Student: The target is a response regulator transcription factor from Azospirillum, and this sequence may be only one domain of it. The binder is a 94-residue minibinder.
Target sequence: MRTVPTICVVDDDENVRDSLDSLLRSVGMKVCTFPSAEDFISYTGRTDCLITDLNMDGMDGLDLQAALRQRGCTFPIILMTAFPTPVVRNRSLDLGASAFLTKPLDPEDLLNSVESAVEPSSH
Starting binder sequence: DSLVERMFKAAKELGKKLLRRLRRRRRREEEEEEEEEEDEEEDEEEFRRMFREALKFYLVQFAQYKGIEDFDLNKIKNESQMRRWLRRWIRRNQ

Modelled complex:
């Protein structure tokens, strides 16, 4: 029996959190959403993949990624942003991001990235 | 309108893909060798749910891309309300 993956979503926009929650649940995943990086850092539950917005007040998505890696967290992290630059993209990948997605999000790219992150390598 | 029809068409295609992804995941989690018979009415209802979720996703992406600050997804409950909201916005911004 395989466990249902838990996807955590960090975005300061409630509409985005709600739409991602619904989309990911519609394909059979568990979802937890957080309005800030700080709220996610306080979370002690299961995380099989984190999706975080890059541009947030306070701790931004790159700050969150760096803090989690320094803490020793190894779960996949996917970043999303409306303002991609080569510098930001390269930094996210250097910090070990599993994917870097540009808004407006392509739903297939999002779902493929999440599924690749949480599925066993069985191809 | 052209935008409305493109979004609804894209949502229908995504809805089909969401349903396929869900069913593929259910099979892996259950490790079933035989498929259960599915009620056609349940299939259509499940697709309608997927279509609605796809529409919500595209509408939120649109609102964020356009910087619409007073958009509230929780006040839009079904496909008809989504269509009306989008048409109203287009008229006001032409």
């Amino acid at each position: 029996m395989r466990t249902v993956p838990t996807i955590c979503v960090v975005d300061d926009d409630e509409n985005v959190r709600d739409s991602l929650d619904s989309l990911l649940r519609s394909v059979g995943m568990k979802v937890c959403t957080f309005p800030s990086a700080e709220d996610f850092i306080s979370y002690t539950g299961r995380t099989d993949c984190l999706i975080t917005d890059l541009n947030m007040d306070g701790m931004d998505g790159l700050d969150l990624q760096a803090a989690l890696r320094q803490r020793g967290c190894t779960f996949p992290i996917i970043l999303m942003t409306a303002f991609p630059t080569p510098v930001v993209r390269n930094r996210s990948l250097d910090l070990g991001a599993s994917a870097f997605l540009t808004k407006p999000l392509d739903p297939e790219d999002l779902l493929n990235s999440v599924e690749s992150a949480v599925e066993p390598s069985s191809h | 309108d052209s935008l409305v029809e493109r979004m609804f068409k894209a949502a229908k295609e995504l809805g089909k893909k969401l349903l396929r992804r869900l069913r593929r995941r259910r099979r892996r989690e259950e490790e079933e060798e035989e498929e259960e018979e599915e009620d056609e009415e349940e299939d259509e209802e499940e697709f309608r749910r997927m279509f609605r979720e796809a529409l919500k996703f595209y509408l939120v992406q649109f609102a964020q891309y356009k910087g619409i600050e007073d958009f509230d997804l929780n006040k839009i409950k079904n496909e008809s309300q989504m269509r009306r909201w989008l048409r109203r916005w287009i008229r006001r911004n032409q």
How does the starting design sit on the target, and what kind of evidence is this?

Tutor: Everything here, structures and outcomes alike, is computed; nothing comes from an assay. In the model, two binder helices lie against the target. On the first, Leu14, Leu18 and Leu22 supply greasy contacts, while Lys17, Arg21, Arg24 and Arg25 reach acidic residues of the target, chiefly Glu108, Glu115 and Glu119. On the second, Phe57 sits among the target's Leu23, Leu105 and Pro107, Val60 rests near its Asn15, and Gln61 hydrogen-bonds to the backbone of its Leu105. After that helix, a loop holds the target's Asn15 through the backbones of Phe71 and Leu73. This design is the first parent.

Student: Round 1 combines Met50Leu and Gln61Leu. Met50 packs on the target's Ser26; Gln61 packs on its Pro104 and Leu105 and hydrogen-bonds to the Leu105 backbone. What verdict would you give the pair for predicted binding?

Tutor: Unfavourable; predicted binding goes down, and the parent stays. Both leucines keep the old packing, but the hydrogen bond from position 61 is gone. A likely reason is that leucine's side chain has no polar group to replace it.

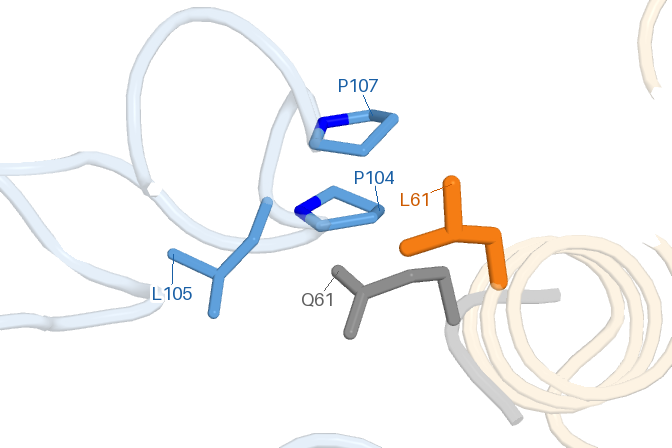
Gln61Leu beside the target's Pro104, Leu105 and Pro107, with the old side chain in gray, the new one in orange and target residues in blue. Only one of the repeated predictions is pictured each time, with dashes for its possible hydrogen bonds; the text counts only contacts that most of the models share.

Student: Round 2 has Arg21Tyr, Gln61Ile, Gln64Met and Leu73Asn. Arg21 packs on the target's Val27 and Leu111, forms salt bridges with Glu108 and Glu115, and hydrogen-bonds to Asn112. Gln61 does as before, Gln64 packs on the target's Lys103, and Leu73 gives a backbone hydrogen bond to Asn15. Do these make the binder stick better in the predictions?

Tutor: No, predicted binding gets much worse, so the parent is unchanged. The model finds no placement it trusts, which leaves no new contacts to read. Losing the positive charge at 21, opposite two target glutamates, probably hurts, but four mutations came together and none can be blamed alone.

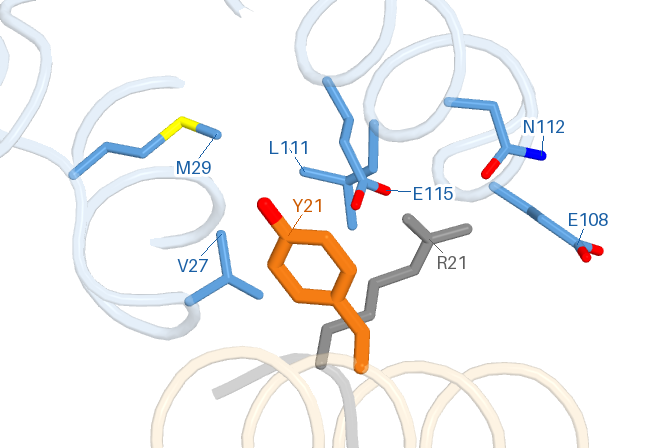
Arg21Tyr, drawn with the target's Val27, Met29, Glu108, Leu111, Asn112 and Glu115.

Student: Round 3 is Leu18Trp with Arg49Met. Leu18 packs on the target's Leu23 and Val27, while Arg49 only grazes its Ser26. Is this binder predicted to become less sticky?

Tutor: Yes, far less sticky, and the parent holds. Again there is no reliable pose. Tryptophan is much bulkier than leucine and may not fit where Leu18 sat, though the pair doesn't separate the two effects.

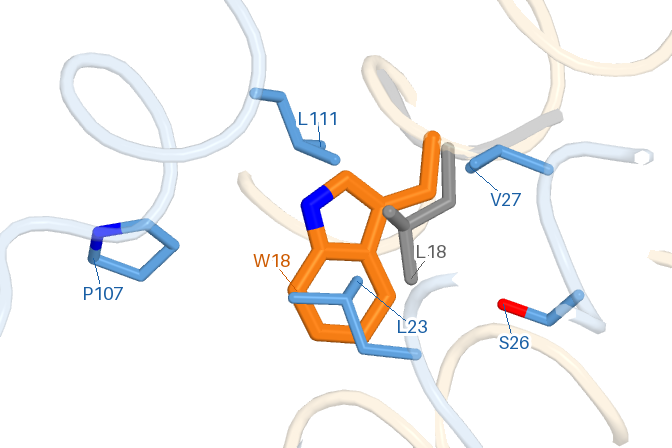
Leu18Trp, with the target's Leu23, Ser26, Val27, Pro107 and Leu111.

Student: Round 4 brings Met7Leu, Arg28Glu, Tyr58Leu and Tyr65Ala. Met7 has no steady contact. Arg28 lies near the target's Arg2, a like charge, but also forms a salt bridge with its Glu119. Tyr58 packs on the target's Pro107 and Tyr65 on its Pro104. Is the set predicted to be deleterious?

Tutor: No, it is about neutral, so the parent is kept. Leu58 and Ala65 still touch the same prolines, and Glu28 merely brushes the target's Arg2. Elsewhere, Phe57 also reaches the target's Ser19 and Leu110, and Asn74 hydrogen-bonds to its Glu14. Perhaps these gains offset the lost Glu119 salt bridge.

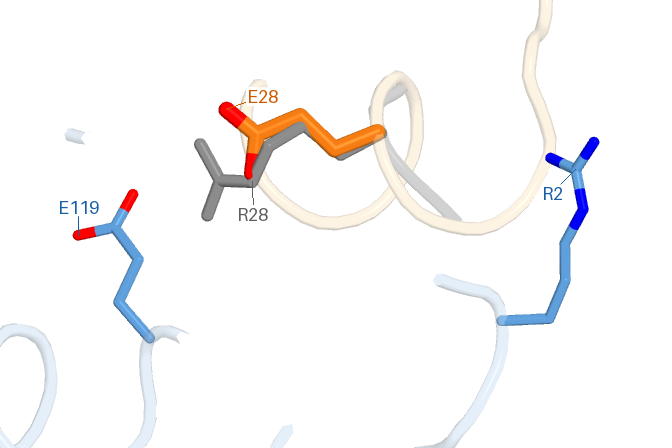
Arg28Glu, with the target's Arg2 and Glu119.

Student: Round 5 is Leu14Ile plus Lys17Arg. Leu14 packs on the target's Pro107; Lys17 packs on its Glu108 and forms a salt bridge with it. How would predicted binding shift?

Tutor: It would likely weaken, by a large margin, and the parent remains. Yet Ile14 still packs on the target's Pro107 and adds Glu108, and Arg17 keeps the salt bridge. The contacts don't explain this result, and both swaps are conservative, so I would leave the cause open.

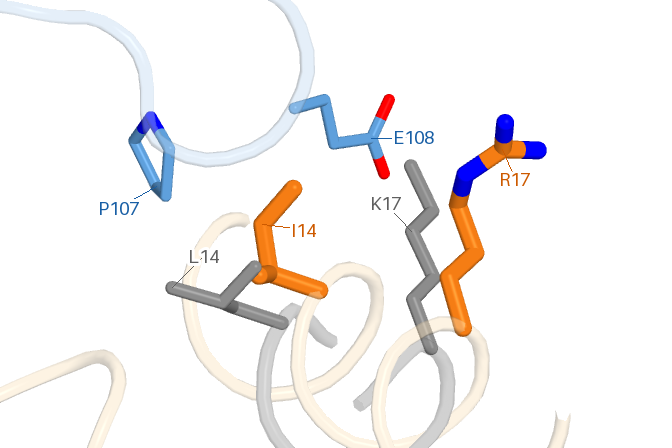
Leu14Ile and Lys17Arg, with the target's Pro107 and Glu108.

Student: Round 6 joins Leu14Ala, Arg21Tyr, Arg28Val and Val60Ala. Leu14, Arg21 and Arg28 have the contacts already described, and Val60 packs on the target's Asn15, Val16 and Ser19. Affinity-enhancing, affinity-reducing or affinity-neutral?

Tutor: Affinity-reducing, by prediction; the parent stands. Tyr21 still packs on the target's Val27 and Leu111 and now touches Glu115, but its salt bridges are gone. Ala14 keeps Pro107, Ala60 loses Ser19, and Val28 touches nothing steadily. The missing charge at 21 is a plausible part of the loss, though not an isolated one.

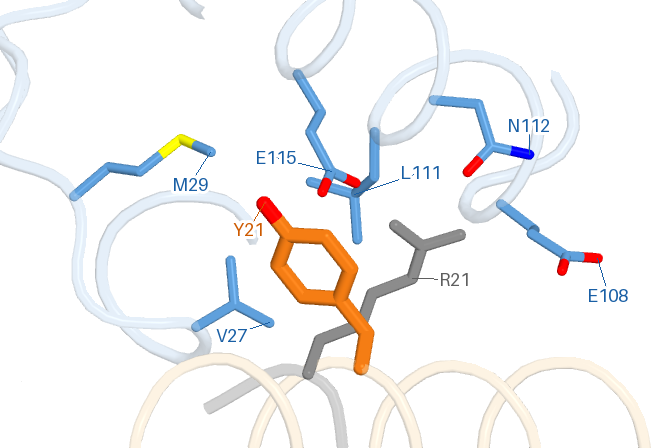
Arg21Tyr as modelled in this combination, with the target's Val27, Met29, Glu108, Leu111, Asn112 and Glu115.

Student: Round 7 pairs Phe57Leu with Tyr65Met. Phe57 packs on the target's Leu23, Leu105 and Pro107, and Tyr65 on its Pro104. What is the verdict on predicted binding?

Tutor: Unfavourable; predicted binding drops sharply, and the parent is retained. No trustworthy pose emerges. Leucine is greasy but smaller than phenylalanine and not aromatic, so it may fill that pocket less well. Met65 changes at the same time, so this remains a suspicion.

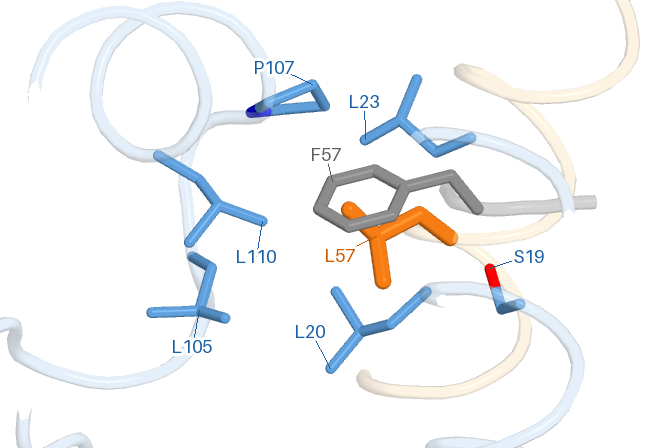
Phe57Leu, with the target's Ser19, Leu20, Leu23, Leu105, Pro107 and Leu110.

Student: Round 8 is Met50Arg and Phe57His. Met50 packs on the target's Ser26, and Phe57 has the greasy contacts just listed. Do the predictions say the binder sticks better?

Tutor: No, much worse, and the parent carries on. The model can't place this variant with confidence either. Histidine is aromatic but polar, which probably suits a greasy pocket poorly; the new charge at 50 could matter too.

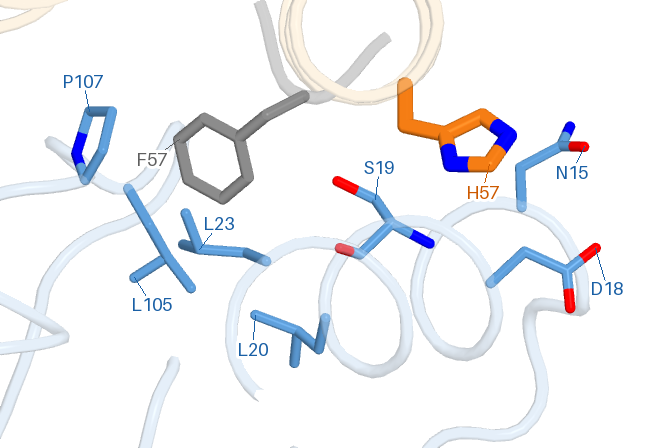
Phe57His, with the target's Asn15, Asp18, Ser19, Leu20, Leu23, Leu105 and Pro107.

Student: Round 9 has Phe57Tyr and Val60Asn. Phe57 sits in that same pocket, and Val60 packs on the target's Asn15, Val16 and Ser19. Does the computed binder become less sticky?

Tutor: Yes, far less, so the parent doesn't change. That is striking, because Tyr57 keeps the target's Leu23 and Pro107 and hydrogen-bonds to the Leu105 backbone, while Asn60 hydrogen-bonds to Ser19 and to the backbone of Asn15. Both mutations put polar groups where the parent has greasy ones, and the new hydrogen bonds apparently don't repay that cost.

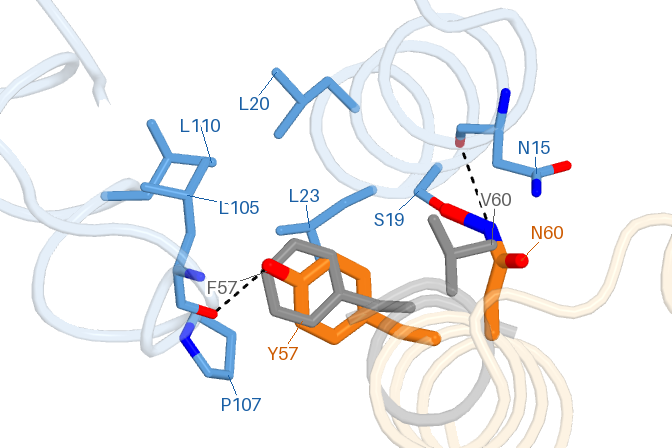
Phe57Tyr and Val60Asn, with the target's Asn15, Ser19, Leu20, Leu23, Leu105, Pro107 and Leu110.

Student: Round 10 is Glu53Tyr with Val60Ile. Glu53 hydrogen-bonds to the target's Ser22, and Val60 has the contacts given above. Is the pair predicted to be deleterious?

Tutor: Yes, strongly so; the parent stays put. Tyr53 packs on the target's Ser22 and Ser26, but Ile60 loses Val16, and both Phe57 and Gln61 lose their packing on Leu105. Either larger side chain may have disturbed the fit, and the pair can't tell us which.

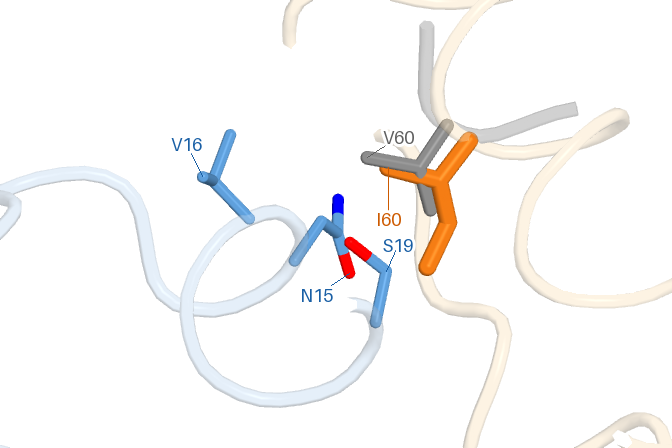
Val60Ile, with the target's Asn15, Val16 and Ser19.

Student: Round 11 is Arg21His and Leu73Arg. Arg21 has its salt bridges to the target's Glu108 and Glu115, and Leu73 its backbone hydrogen bond to Asn15. How would predicted binding shift?

Tutor: It would probably weaken a great deal, leaving the parent in place. His21 still packs on the target's Val27 and Leu111 and hydrogen-bonds to Glu115, but both salt bridges vanish. Arg73 packs on the target's Asp18 and gives up the hydrogen bond to Asn15. Histidine is at best weakly charged, so it is probably a poor stand-in for arginine here.

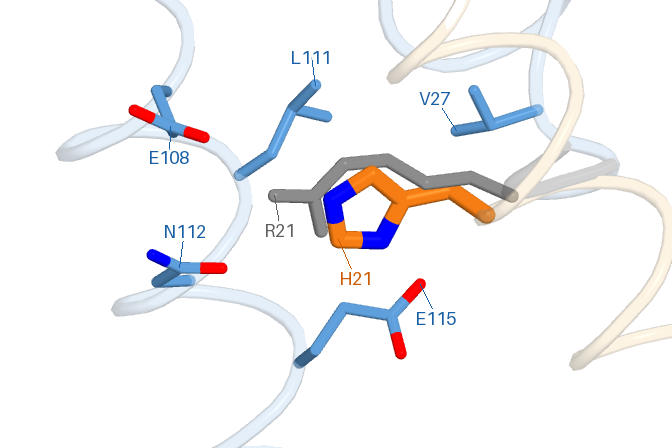
Arg21His, with the target's Val27, Glu108, Leu111, Asn112 and Glu115.

Student: Round 12 is Glu31Ile and Gln64Ile. Glu31 only skims the target's Met1, and Gln64 packs on its Lys103. How would you categorise them?

Tutor: Affinity-enhancing, by prediction. This variant becomes the parent, so Ile31 and Ile64 carry forward. Ile64 still packs on the target's Lys103, and Ile31 touches nothing steadily. Phe57 gains Ser19 and Leu110, and Asn74 gains a hydrogen bond to Glu14, but those same gains appeared in Round 4 without a benefit. The contacts therefore don't clearly explain the improvement.

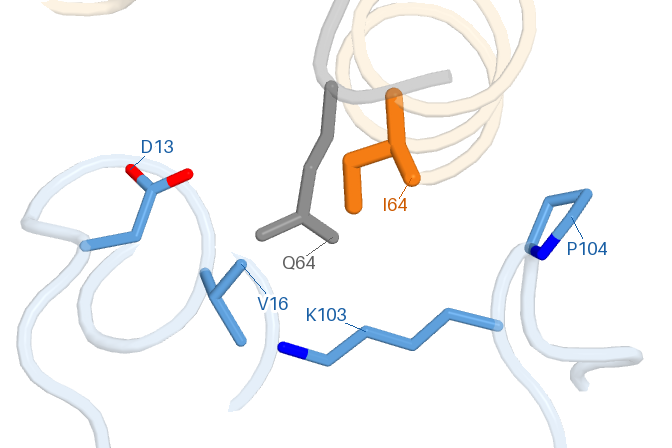
Gln64Ile, with the target's Asp13, Val16, Lys103 and Pro104.

Student: Round 13 starts from that parent with Glu30Leu and Ile31Gly. Neither old residue has a steady contact with the target. What verdict on predicted binding?

Tutor: Neutral; predicted binding is flat, and the parent keeps Glu30 and Ile31. The new residues don't touch the target either, which fits the lack of change.

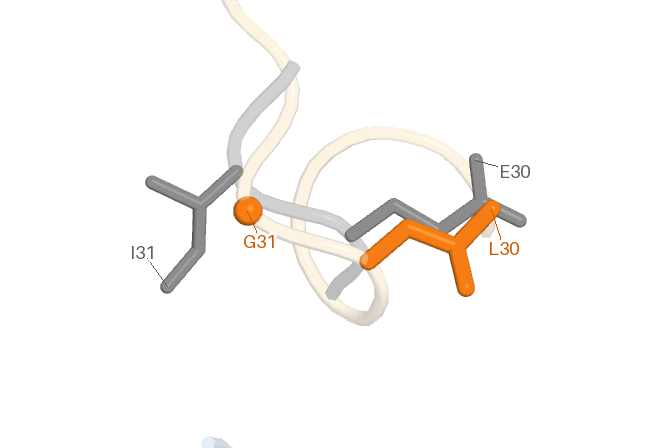
Glu30Leu and Ile31Gly, with no target residue close enough to be drawn.

Student: Round 14 combines Arg28Glu, Glu29Leu, Glu53Ala and Ala63Val. In this parent Arg28 has no steady contact, Glu29 barely meets the target's Arg2 and Val4, Glu53 hydrogen-bonds to its Ser22, and Ala63 touches nothing. Are they predicted to improve sticking?

Tutor: Yes, predicted binding improves, and all four join the parent. Leu29 now packs on the target's Arg2, Thr3 and Val4, Ala53 packs on Ser22, and Glu28 lightly touches Arg2. Arg25 loses its salt bridge with Glu119. The added greasy contact from Leu29 is a reasonable explanation, but the four aren't separated.

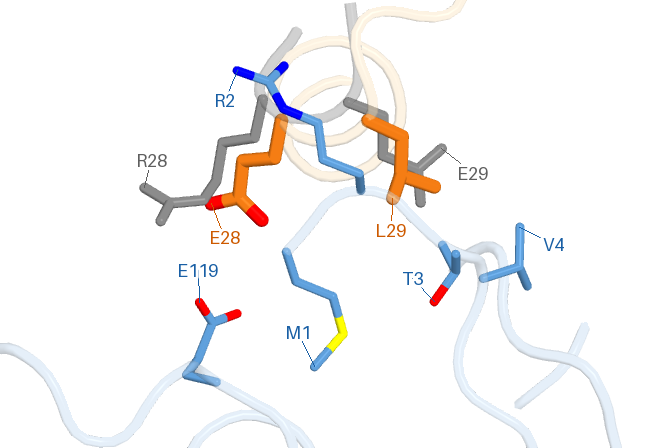
Glu29Leu and Arg28Glu, with the target's Met1, Arg2, Thr3, Val4 and Glu119.

Student: Round 15 has Arg21Glu, Glu28Lys, Ile64Gln and Phe71Ser. Arg21 holds the target's Glu108 and Glu115, Glu28 grazes its Arg2, Ile64 packs on its Lys103, and Phe71 packs on Asn15 and gives it a backbone hydrogen bond. Is this variant predicted to be less sticky?

Tutor: Yes, far less, and the parent survives. Glu21 keeps only the target's Val27. Lys28 gains a salt bridge with Glu119 and a backbone hydrogen bond to Arg2, but Gln64 and Ser71 lose steady contact, as does the Leu73 backbone with Asn15. Placing a negative charge near two target glutamates is the likeliest harm, among several.

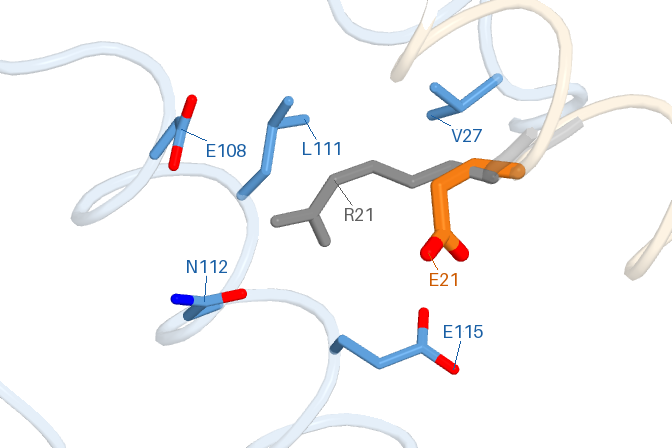
Arg21Glu, with the target's Val27, Glu108, Leu111, Asn112 and Glu115.

Student: Round 16 is Arg21His and Phe57Lys. Arg21 is as before, while Phe57 now packs on the target's Ser19, Leu20, Leu23, Leu105, Pro107 and Leu110. Is that predicted to be deleterious?

Tutor: Yes, severely, so the parent is untouched. There is no dependable pose to interpret. A charged lysine is probably ill suited to such a greasy pocket, and His21 may add to the damage.

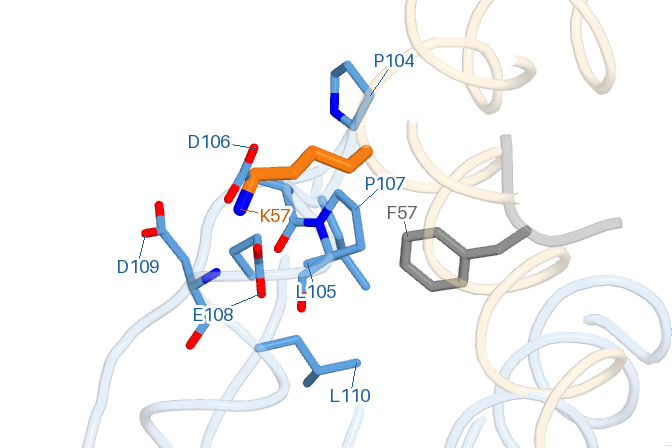
Phe57Lys laid onto the earlier design's pose, with the target's Pro104, Leu105, Asp106, Pro107, Glu108, Asp109 and Leu110.

Student: Round 17 is Met50Ala, Ala53Pro, Tyr65Ala and Asn74Lys. Met50 packs on the target's Ser26, Ala53 on Ser22 and Tyr65 on Pro104; Asn74 hydrogen-bonds to Glu14. How would predicted binding shift?

Tutor: It would probably not shift, and the parent is kept. Ala50 loses its contact, Pro53 touches the target's Ser22 and Ser26, and Ala65 still meets Pro104. Lys74 forms salt bridges with Glu14 and Asp18. Those opposite charges may compensate for the lost packing.

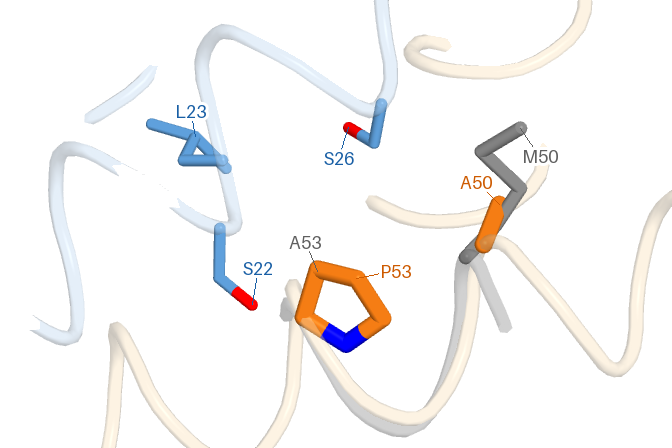
Ala53Pro and Met50Ala, with the target's Ser22, Leu23 and Ser26.

Student: Round 18 is Ile31Gly with Asp72Lys. Ile31 has no steady contact, and Asp72 just brushes the target's Asn15. Which category?

Tutor: Affinity-neutral, by prediction; the parent remains. Gly31 touches nothing and Lys72 still only brushes Asn15, so little at the interface has changed.

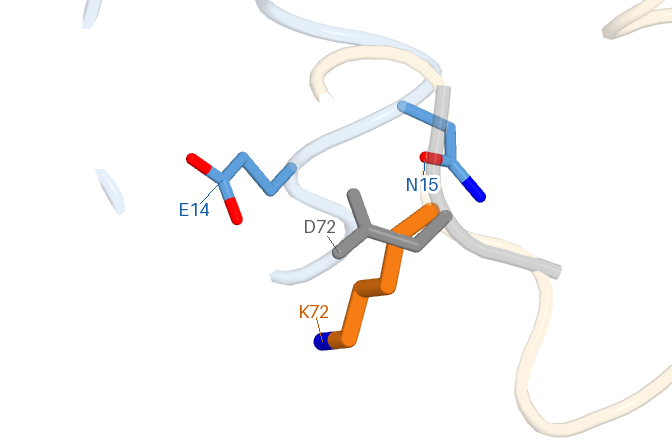
Asp72Lys, with the target's Glu14 and Asn15.

Student: Round 19 is Ile64Leu and Phe71His. Ile64 packs on the target's Lys103; Phe71 packs on Asn15 and gives it a backbone hydrogen bond. What verdict on predicted binding?

Tutor: Unfavourable; predicted binding goes down, and the parent stays. Leu64 shifts from the target's Lys103 to its Val16, His71 has no steady contact, and Leu73 loses its backbone hydrogen bond to Asn15. The weakened hold on Asn15 probably contributes, though Leu64 may too.

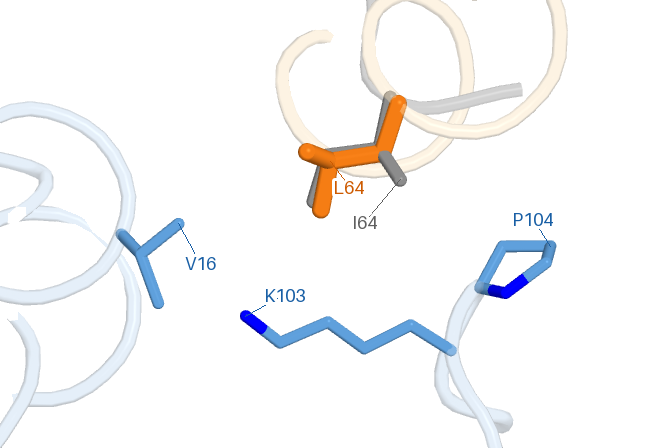
Ile64Leu, with the target's Val16, Lys103 and Pro104.

Student: Which design is the overall best, then?

Tutor: It is the parent set in Round 14, predicted to bind better than the start. It carries Arg28Glu, Glu29Leu, Glu31Ile, Glu53Ala, Ala63Val and Gln64Ile.
Final binder sequence: DSLVERMFKAAKELGKKLLRRLRRRRRELEIEEEEEEEDEEEDEEEFRRMFRAALKFYLVQFVIYKGIEDFDLNKIKNESQMRRWLRRWIRRNQ

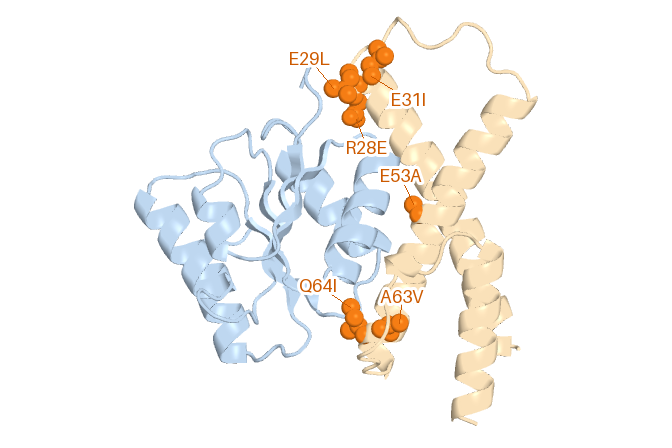
The whole final complex, with the target in pale blue, the binder in pale orange and the side chains that differ from the start as orange spheres.

Student: What does this target want from a binder?

Tutor: The predictions favor an arginine at 21, facing the target's Glu108 and Glu115: tyrosine, histidine and glutamate there all appear in losing sets. They favor phenylalanine at 57, in the pocket lined by Leu23, Leu105 and Pro107, since leucine, histidine, tyrosine and lysine all accompany large losses. Valine suits 60 better than the alanine, asparagine or isoleucine sets did, and glutamine at 61 keeps a hydrogen bond that leucine loses. Keep Leu14, Lys17 and Leu18 as well, though each was tested only alongside other changes. Phe71 and Leu73 are best left alone, because their backbones hold the target's Asn15.

Gains came at the margins: isoleucine at 64 by Lys103, and a greasy leucine at 29 against Arg2, Thr3 and Val4. Both arrived in company, so their individual shares are unknown. Positions 30, 31, 65 and 72 look forgiving, at least for the neutral swaps seen here, and 53 accepts alanine or proline. Above all, avoid polar or charged side chains in the Phe57 pocket and negative charge beside the target's glutamates. Remember too that preserved contacts don't guarantee a good prediction, as Round 5 shows.